Biochemist: The target is the bacterial UPF0102 protein G01um101430_65, and the binder is a 70-residue minibinder.

Target: MQGKQLGSFGEKIAENFLKKRGYKILDRNYYSKFAAGPLRGEVDIVAKRDNVISFIEVKTLLSQEAFLPEDKVDWKKQRKLVRTAESWLMKNRIPLESPWQIDVVAIITDFSRKSAKIRHFKNAIC

Starting design: QTLEEAAAQLSPRNRRRFRRIIREYGPRLFGAGFLGDTLLVWVAPEDDEDDEDDENEQTLRLVAAFPKAQ

How does it sit?

Structural biologist: All structures and outcomes here are predictions, which real binding may not follow. The binder's third strand pairs with a target strand, with binder Gln58, Leu60 and Leu62 making backbone hydrogen bonds to target Ile118, Ala116 and Lys114. Binder Phe30, Leu35, Leu40 and Trp42 cover a hydrophobic surface including target Leu6, Phe9, Ile13, Phe17 and Phe111. Binder Glu55 forms salt bridges with target Arg49 and Lys122.

Biochemist: With the best design so far as our template, what about leucine in place of Asn56 and histidine in place of Leu60?

Structural biologist: Predicted affinity falls steeply, and no reliable pose emerges. In the template, Asn56 pairs with target His120, and Leu60 rests against target Ile13 and Ile118. Polar histidine may suit that greasy spot poorly, but either swap could be responsible.

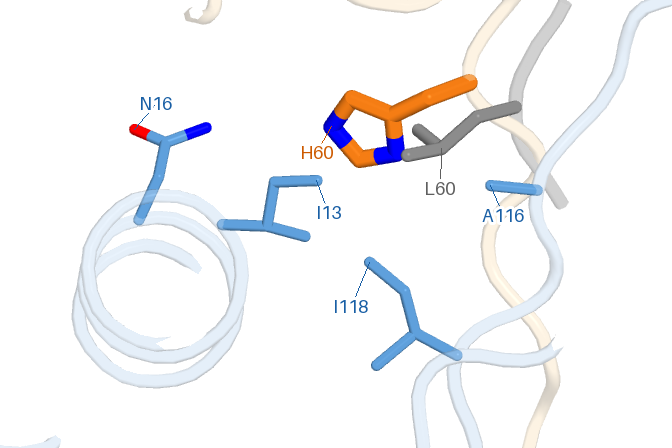
Histidine (orange) in place of Leu60 (gray), with target Ile13, Asn16, Ala116 and Ile118 (blue). In every panel, a dashed line is a polar contact in that particular model; only those that persist from model to model count as bonds in the text.

Biochemist: Proline in place of Ala44?

Structural biologist: This variant ranks lower. Neither residue keeps contact with the target in this loop, so the contacts offer no explanation.

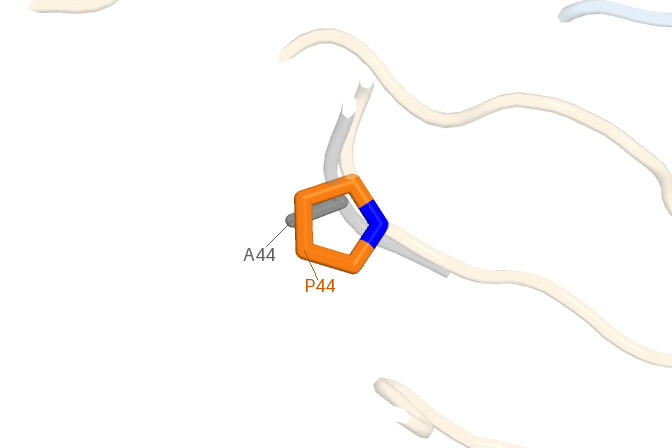
Proline in place of Ala44, with no target residue close enough to draw.

Biochemist: Glutamine in place of Ala6, with threonine in place of Glu57?

Structural biologist: Predicted affinity holds about level. Position 6, in the first helix, makes no lasting contact either way. Thr57 gives up the salt bridge to target Arg119, while binder Glu52 gains one to target Lys117.

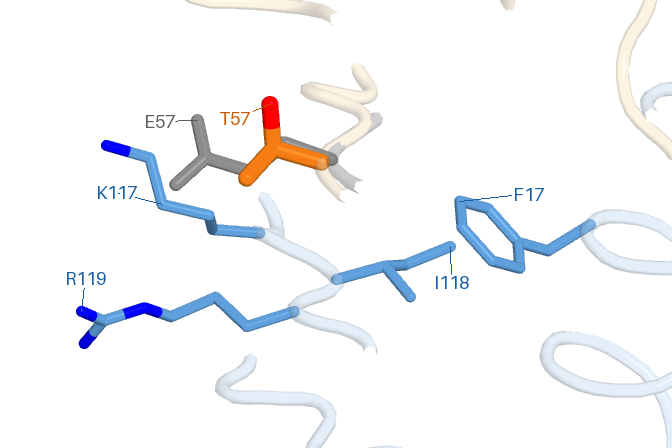
Threonine in place of Glu57, with target Phe17, Lys117, Ile118 and Arg119.

Biochemist: And threonine in place of Glu57 alone?

Structural biologist: The ranking hardly moves. The backbone still hydrogen-bonds to target Arg21, and the lost bridge to Arg119 seems dispensable.

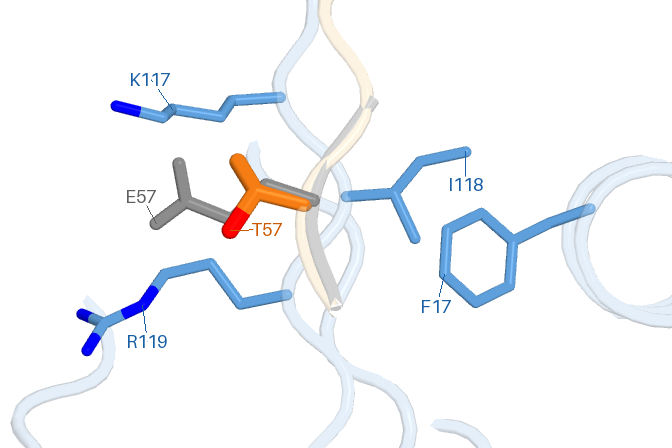
Threonine in place of Glu57, beside target Phe17, Lys117, Ile118 and Arg119.

Biochemist: Leucine in place of Phe30, with asparagine in place of Asp54?

Structural biologist: The pair is predicted to impair binding. Phe30, on the first strand, nestles among target Ile13, Asn16, Phe17, Lys20 and Ile118; the smaller leucine retains only a backbone bond to Asn16. In the loop, Asn54 preserves the backbone bond to target Arg21.

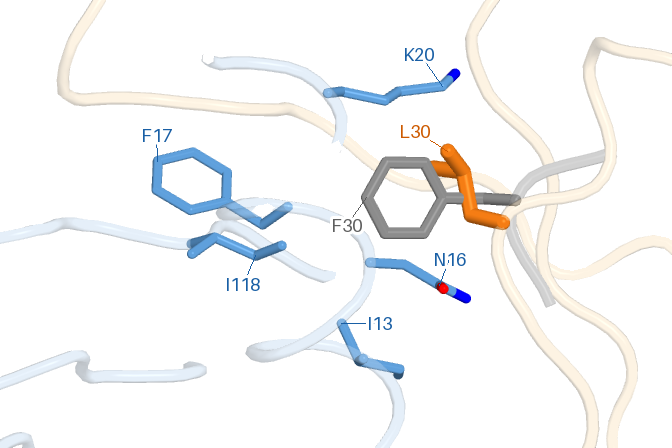
Leucine in place of Phe30, with target Ile13, Asn16, Phe17, Lys20 and Ile118.

Biochemist: Asparagine in place of Asp54 by itself?

Structural biologist: It ranks about even, although its bond to target Arg21 fades to a graze. That points to the missing Phe30 ring as the previous variant's problem.

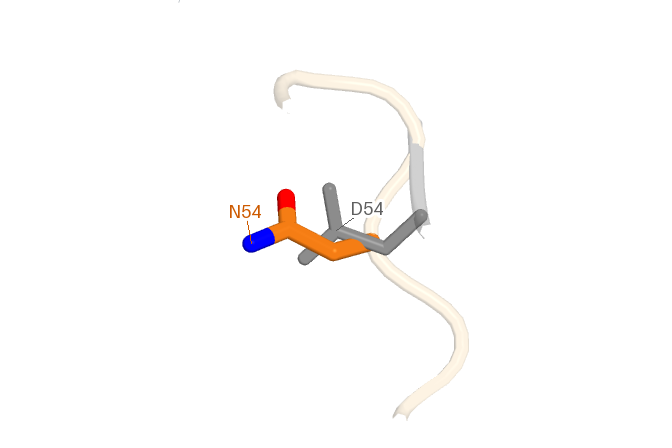
Asparagine in place of Asp54, with no target residue within drawing range.

Biochemist: Alanine in place of Gly33, with threonine in place of Glu57?

Structural biologist: Predicted affinity rises, and this becomes the template. Gly33, on the first strand, only skims target Phe9, whereas alanine's methyl sits against Phe9 and Lys12. Thr57 now leans on target Lys117, and binder Trp42 and Leu60 gain packing with target Phe111 and Ala116, respectively, though Phe30 loses its backbone bond. Since threonine alone was neutral, alanine probably drives the gain by filling a small gap.

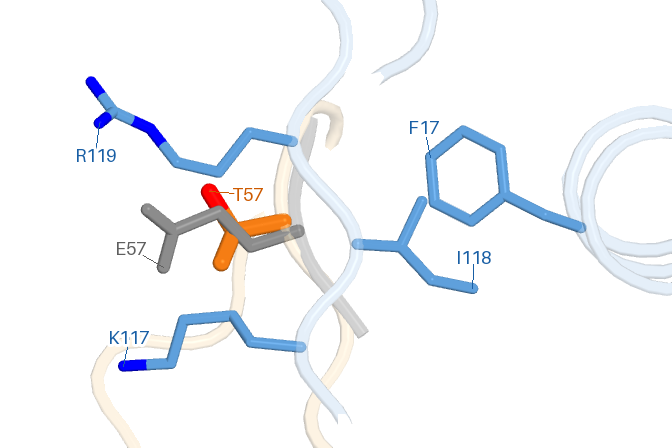
Threonine in place of Glu57, near target Phe17, Lys117, Ile118 and Arg119.

Biochemist: Alanine in place of Gln58?

Structural biologist: It underperforms in silico. Alanine keeps the strand pairing and still touches target Phe17 and Ile118, but cannot replace glutamine's hydrogen bond to target Arg21, the likely cost. Binder Leu60 also stops packing against target Ala116.

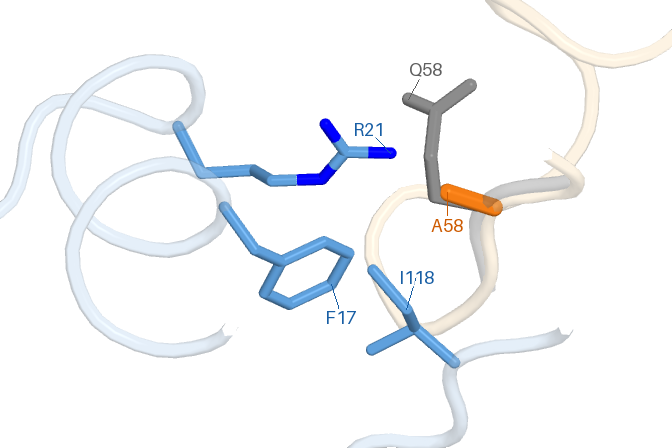
Alanine in place of Gln58, with target Phe17, Arg21 and Ile118.

Biochemist: Arginine in place of Leu60?

Structural biologist: It is predicted to bind far worse, with no dependable pose. Leucine lies against target Ala116 and Ile118, a nonpolar setting that probably cannot accommodate a long, charged side chain.

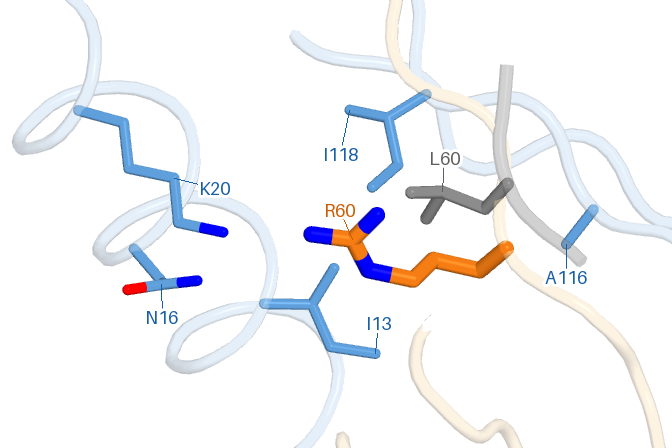
Arginine in place of Leu60, with target Ile13, Asn16, Lys20, Ala116 and Ile118.

Biochemist: Tyrosine in place of Trp42, with valine in place of Leu60?

Structural biologist: Predicted binding is essentially unchanged. On the second strand, Tyr42 keeps target Phe9 and trades Phe111, Ser115 and Ala116 for Ile13. Val60 loses target Ile118 but still pairs with and touches Ala116. Retaining an aromatic ring and a nonpolar side chain appears sufficient.

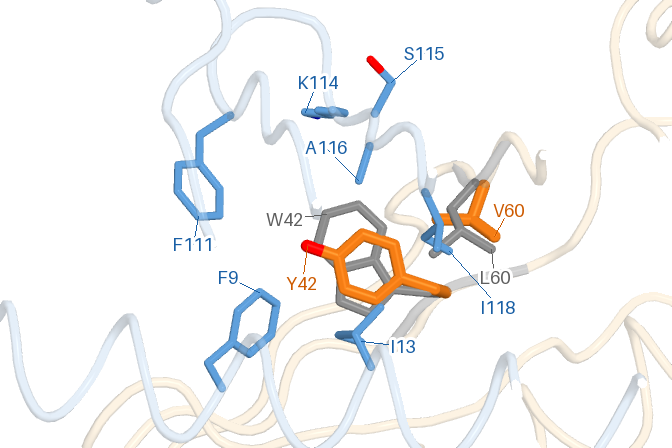
Tyrosine in place of Trp42 and valine in place of Leu60, with target Phe9, Ile13, Phe111, Ala116 and Ile118.

Biochemist: Glutamine in place of Leu29, with asparagine in place of Asp54?

Structural biologist: This ranks far lower. Leu29 only brushes target Lys20, yet with Gln29 that contact goes, the binder shifts, and Phe30 leaves target Ile13, Asn16 and Phe17. Asn54 keeps its backbone bond and was harmless earlier, so I suspect Leu29 helps position the loop leading into Phe30.

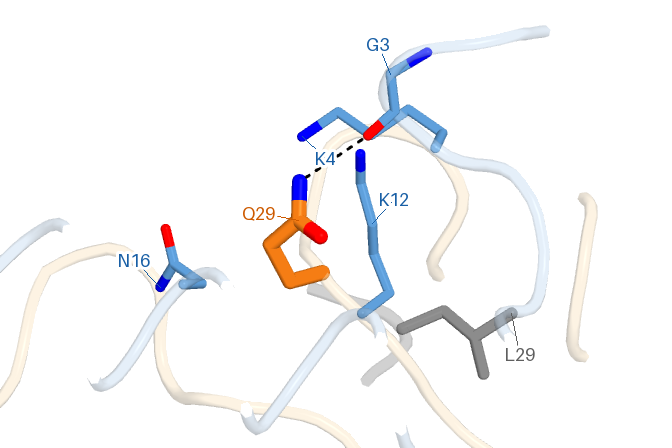
Glutamine in place of Leu29, with the old binder overlaid on the new pose and target Gly3, Lys4, Lys12 and Asn16.

Biochemist: Phenylalanine in place of Thr57?

Structural biologist: The variant ranks alongside the template. The ring adds contact with target Arg119 to that with Lys117, while binder Asp54 loses its bond to target Arg21. Position 57 seems permissive.

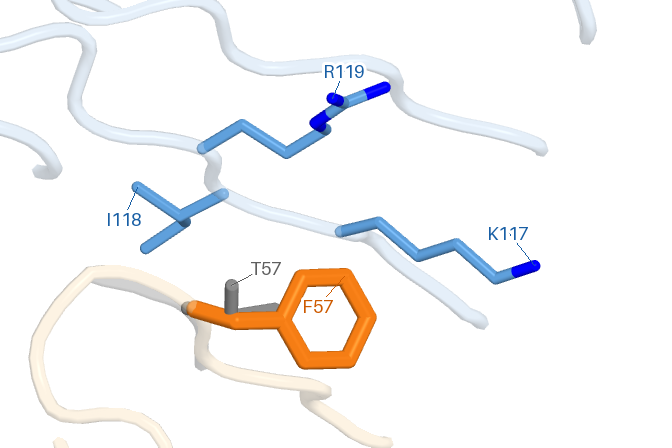
Phenylalanine in place of Thr57, with target Lys117, Ile118 and Arg119.

Biochemist: Glutamate in place of Gln1?

Structural biologist: Predicted affinity stays much the same. Both residues merely graze target Lys12, and the added charge forms no salt bridge.

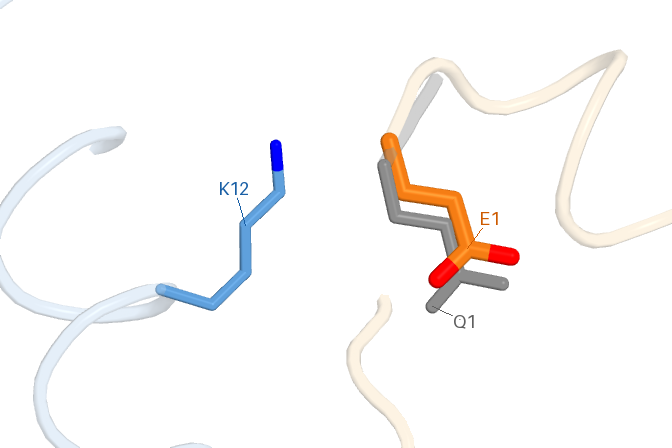
Glutamate in place of Gln1, with target Lys12.

Biochemist: Proline in place of Leu60?

Structural biologist: It is predicted to impair binding severely, leaving no trustworthy pose. Proline lacks a backbone amide hydrogen and fits strands badly, so it probably disrupts the pairing with target Ala116.

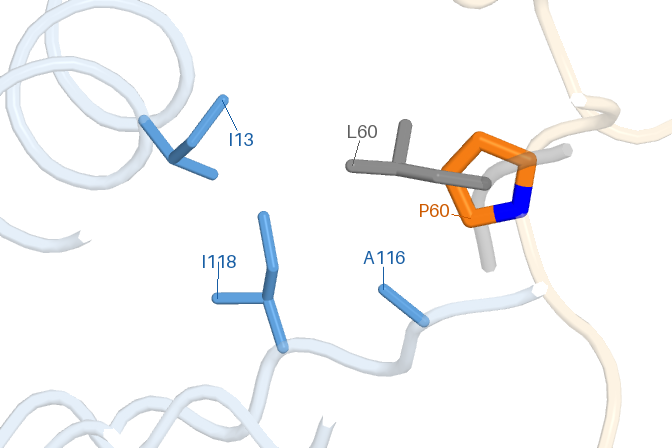
Proline in place of Leu60, overlaid on the earlier pose, with target Ile13, Ala116 and Ile118.

Biochemist: Glutamine in place of Ala6, on this template?

Structural biologist: It outperforms in silico and becomes the new template. Unlike alanine, Gln6 just reaches target Lys12, and binder Ala33 gains contact with target Ile13. The swap brought nothing earlier alongside Thr57, when position 33 was glycine, so it may work by helping Ala33 settle.

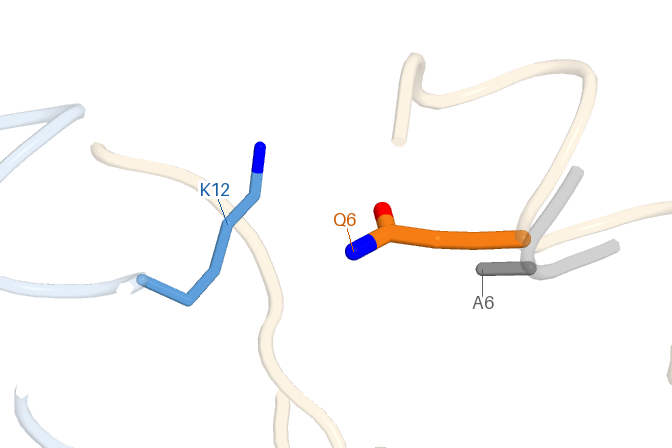
Glutamine in place of Ala6, with target Lys12.

Biochemist: Proline in place of Asp47, with asparagine in place of Asp54?

Structural biologist: The ranking is about the same. Loop position 47 stays clear of the target, and Asn54 turns a glancing contact with target Arg21 into a backbone bond without evident benefit.

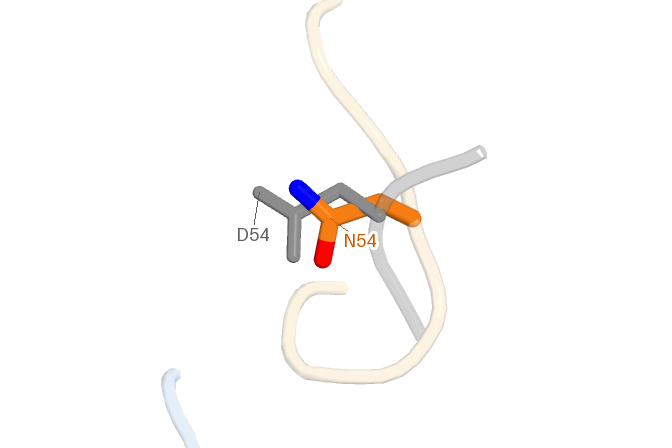
Asparagine in place of Asp54, with no target residue near enough to show.

Biochemist: Methionine in place of Leu35, with tyrosine in place of Leu62?

Structural biologist: Predicted affinity falls sharply. Met35, on the first strand, keeps target Gln5, Leu6, Phe9 and Phe111 but loses Met1, while Tyr62 holds target Lys114 as leucine did. Binder Trp42 and Leu60 lose packing with target Phe111 and Ala116, respectively. The hydrophobic cluster may be disturbed, but neither swap can be singled out.

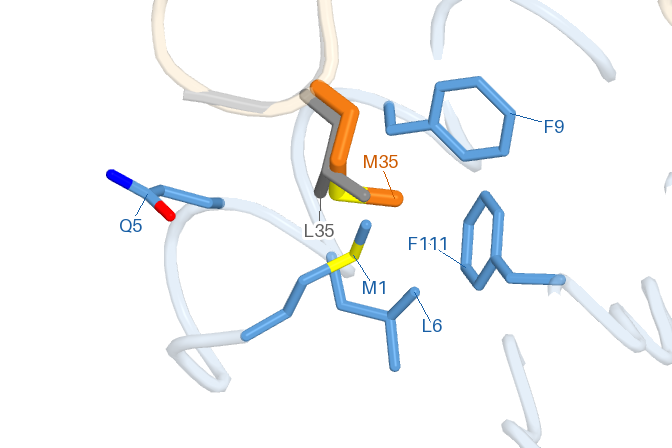
Methionine in place of Leu35, with target Met1, Gln5, Leu6, Phe9 and Phe111.

Biochemist: Proline in place of Ala44, on the current template?

Structural biologist: This time predicted binding barely changes. Position 44 again makes no lasting contact, and binder Leu60 loses its packing with target Ala116. Nothing in the contacts explains why the earlier penalty disappears.

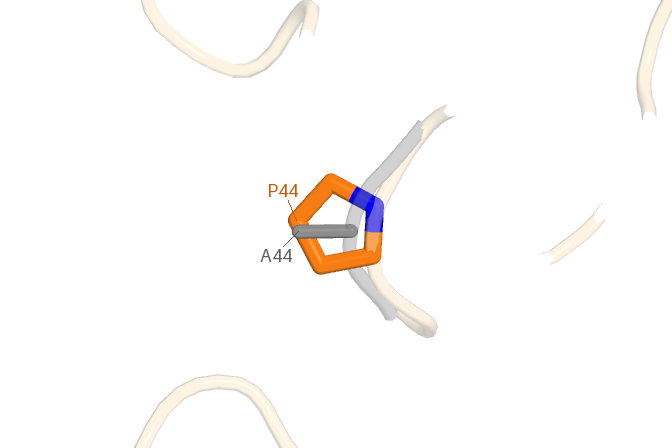
Proline in place of Ala44, with no target residue in drawing range.

Biochemist: Glutamate in place of Arg19, with phenylalanine in place of Leu29?

Structural biologist: It ranks level with the template. Position 19, in the second helix, has no steady contact, and Phe29 keeps the backbone bond Leu29 now makes to target Lys20. That fits a preference for hydrophobic residues at 29.

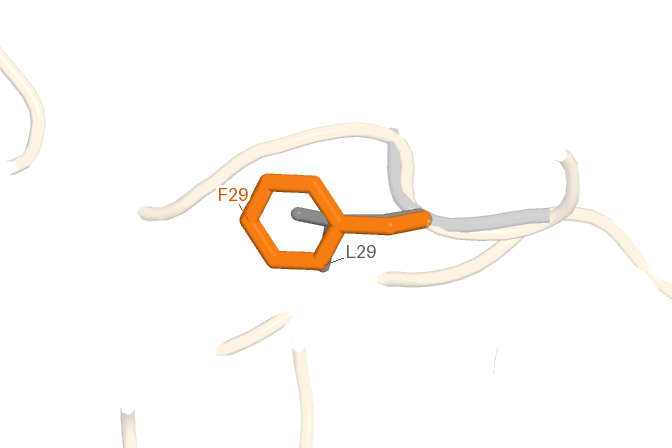
Phenylalanine in place of Leu29, with no target residue close enough to draw.

Biochemist: Which design is best overall?

Structural biologist: The template carrying Gln6, Ala33 and Thr57. It is predicted to bind far better than the starting design, with a confidently modelled interface.

Final design: QTLEEQAAQLSPRNRRRFRRIIREYGPRLFGAAFLGDTLLVWVAPEDDEDDEDDENTQTLRLVAAFPKAQ

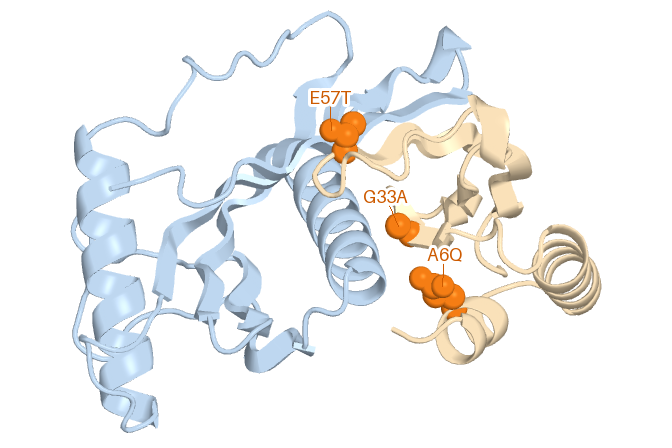
The final complex, with the target pale blue, the binder pale orange and the changed side chains as orange spheres.

Biochemist: So what does this target want from a binder?

Structural biologist: The predictions favor a strand paired along target Lys114 to His120, with hydrophobic cover for the neighboring helix. On the binder, that means phenylalanine at 30, alanine at 33 against target Phe9 and Ile13, an aromatic at 42, and leucine at 60, or valine alongside Tyr42. Gln58 supplies a hydrogen bond to target Arg21, and Gln6 helps once Ala33 is present. Leu35, Leu40, Glu55, Asn56 and Leu62 also carry the interface, though none is tested alone. Positions 1, 54 and 57 tolerate the swaps tried. The predictions argue against charge or proline at 60, shrinking Phe30 or Gln58, a polar residue at 29, and the pairs Leu56 with His60 and Met35 with Tyr62.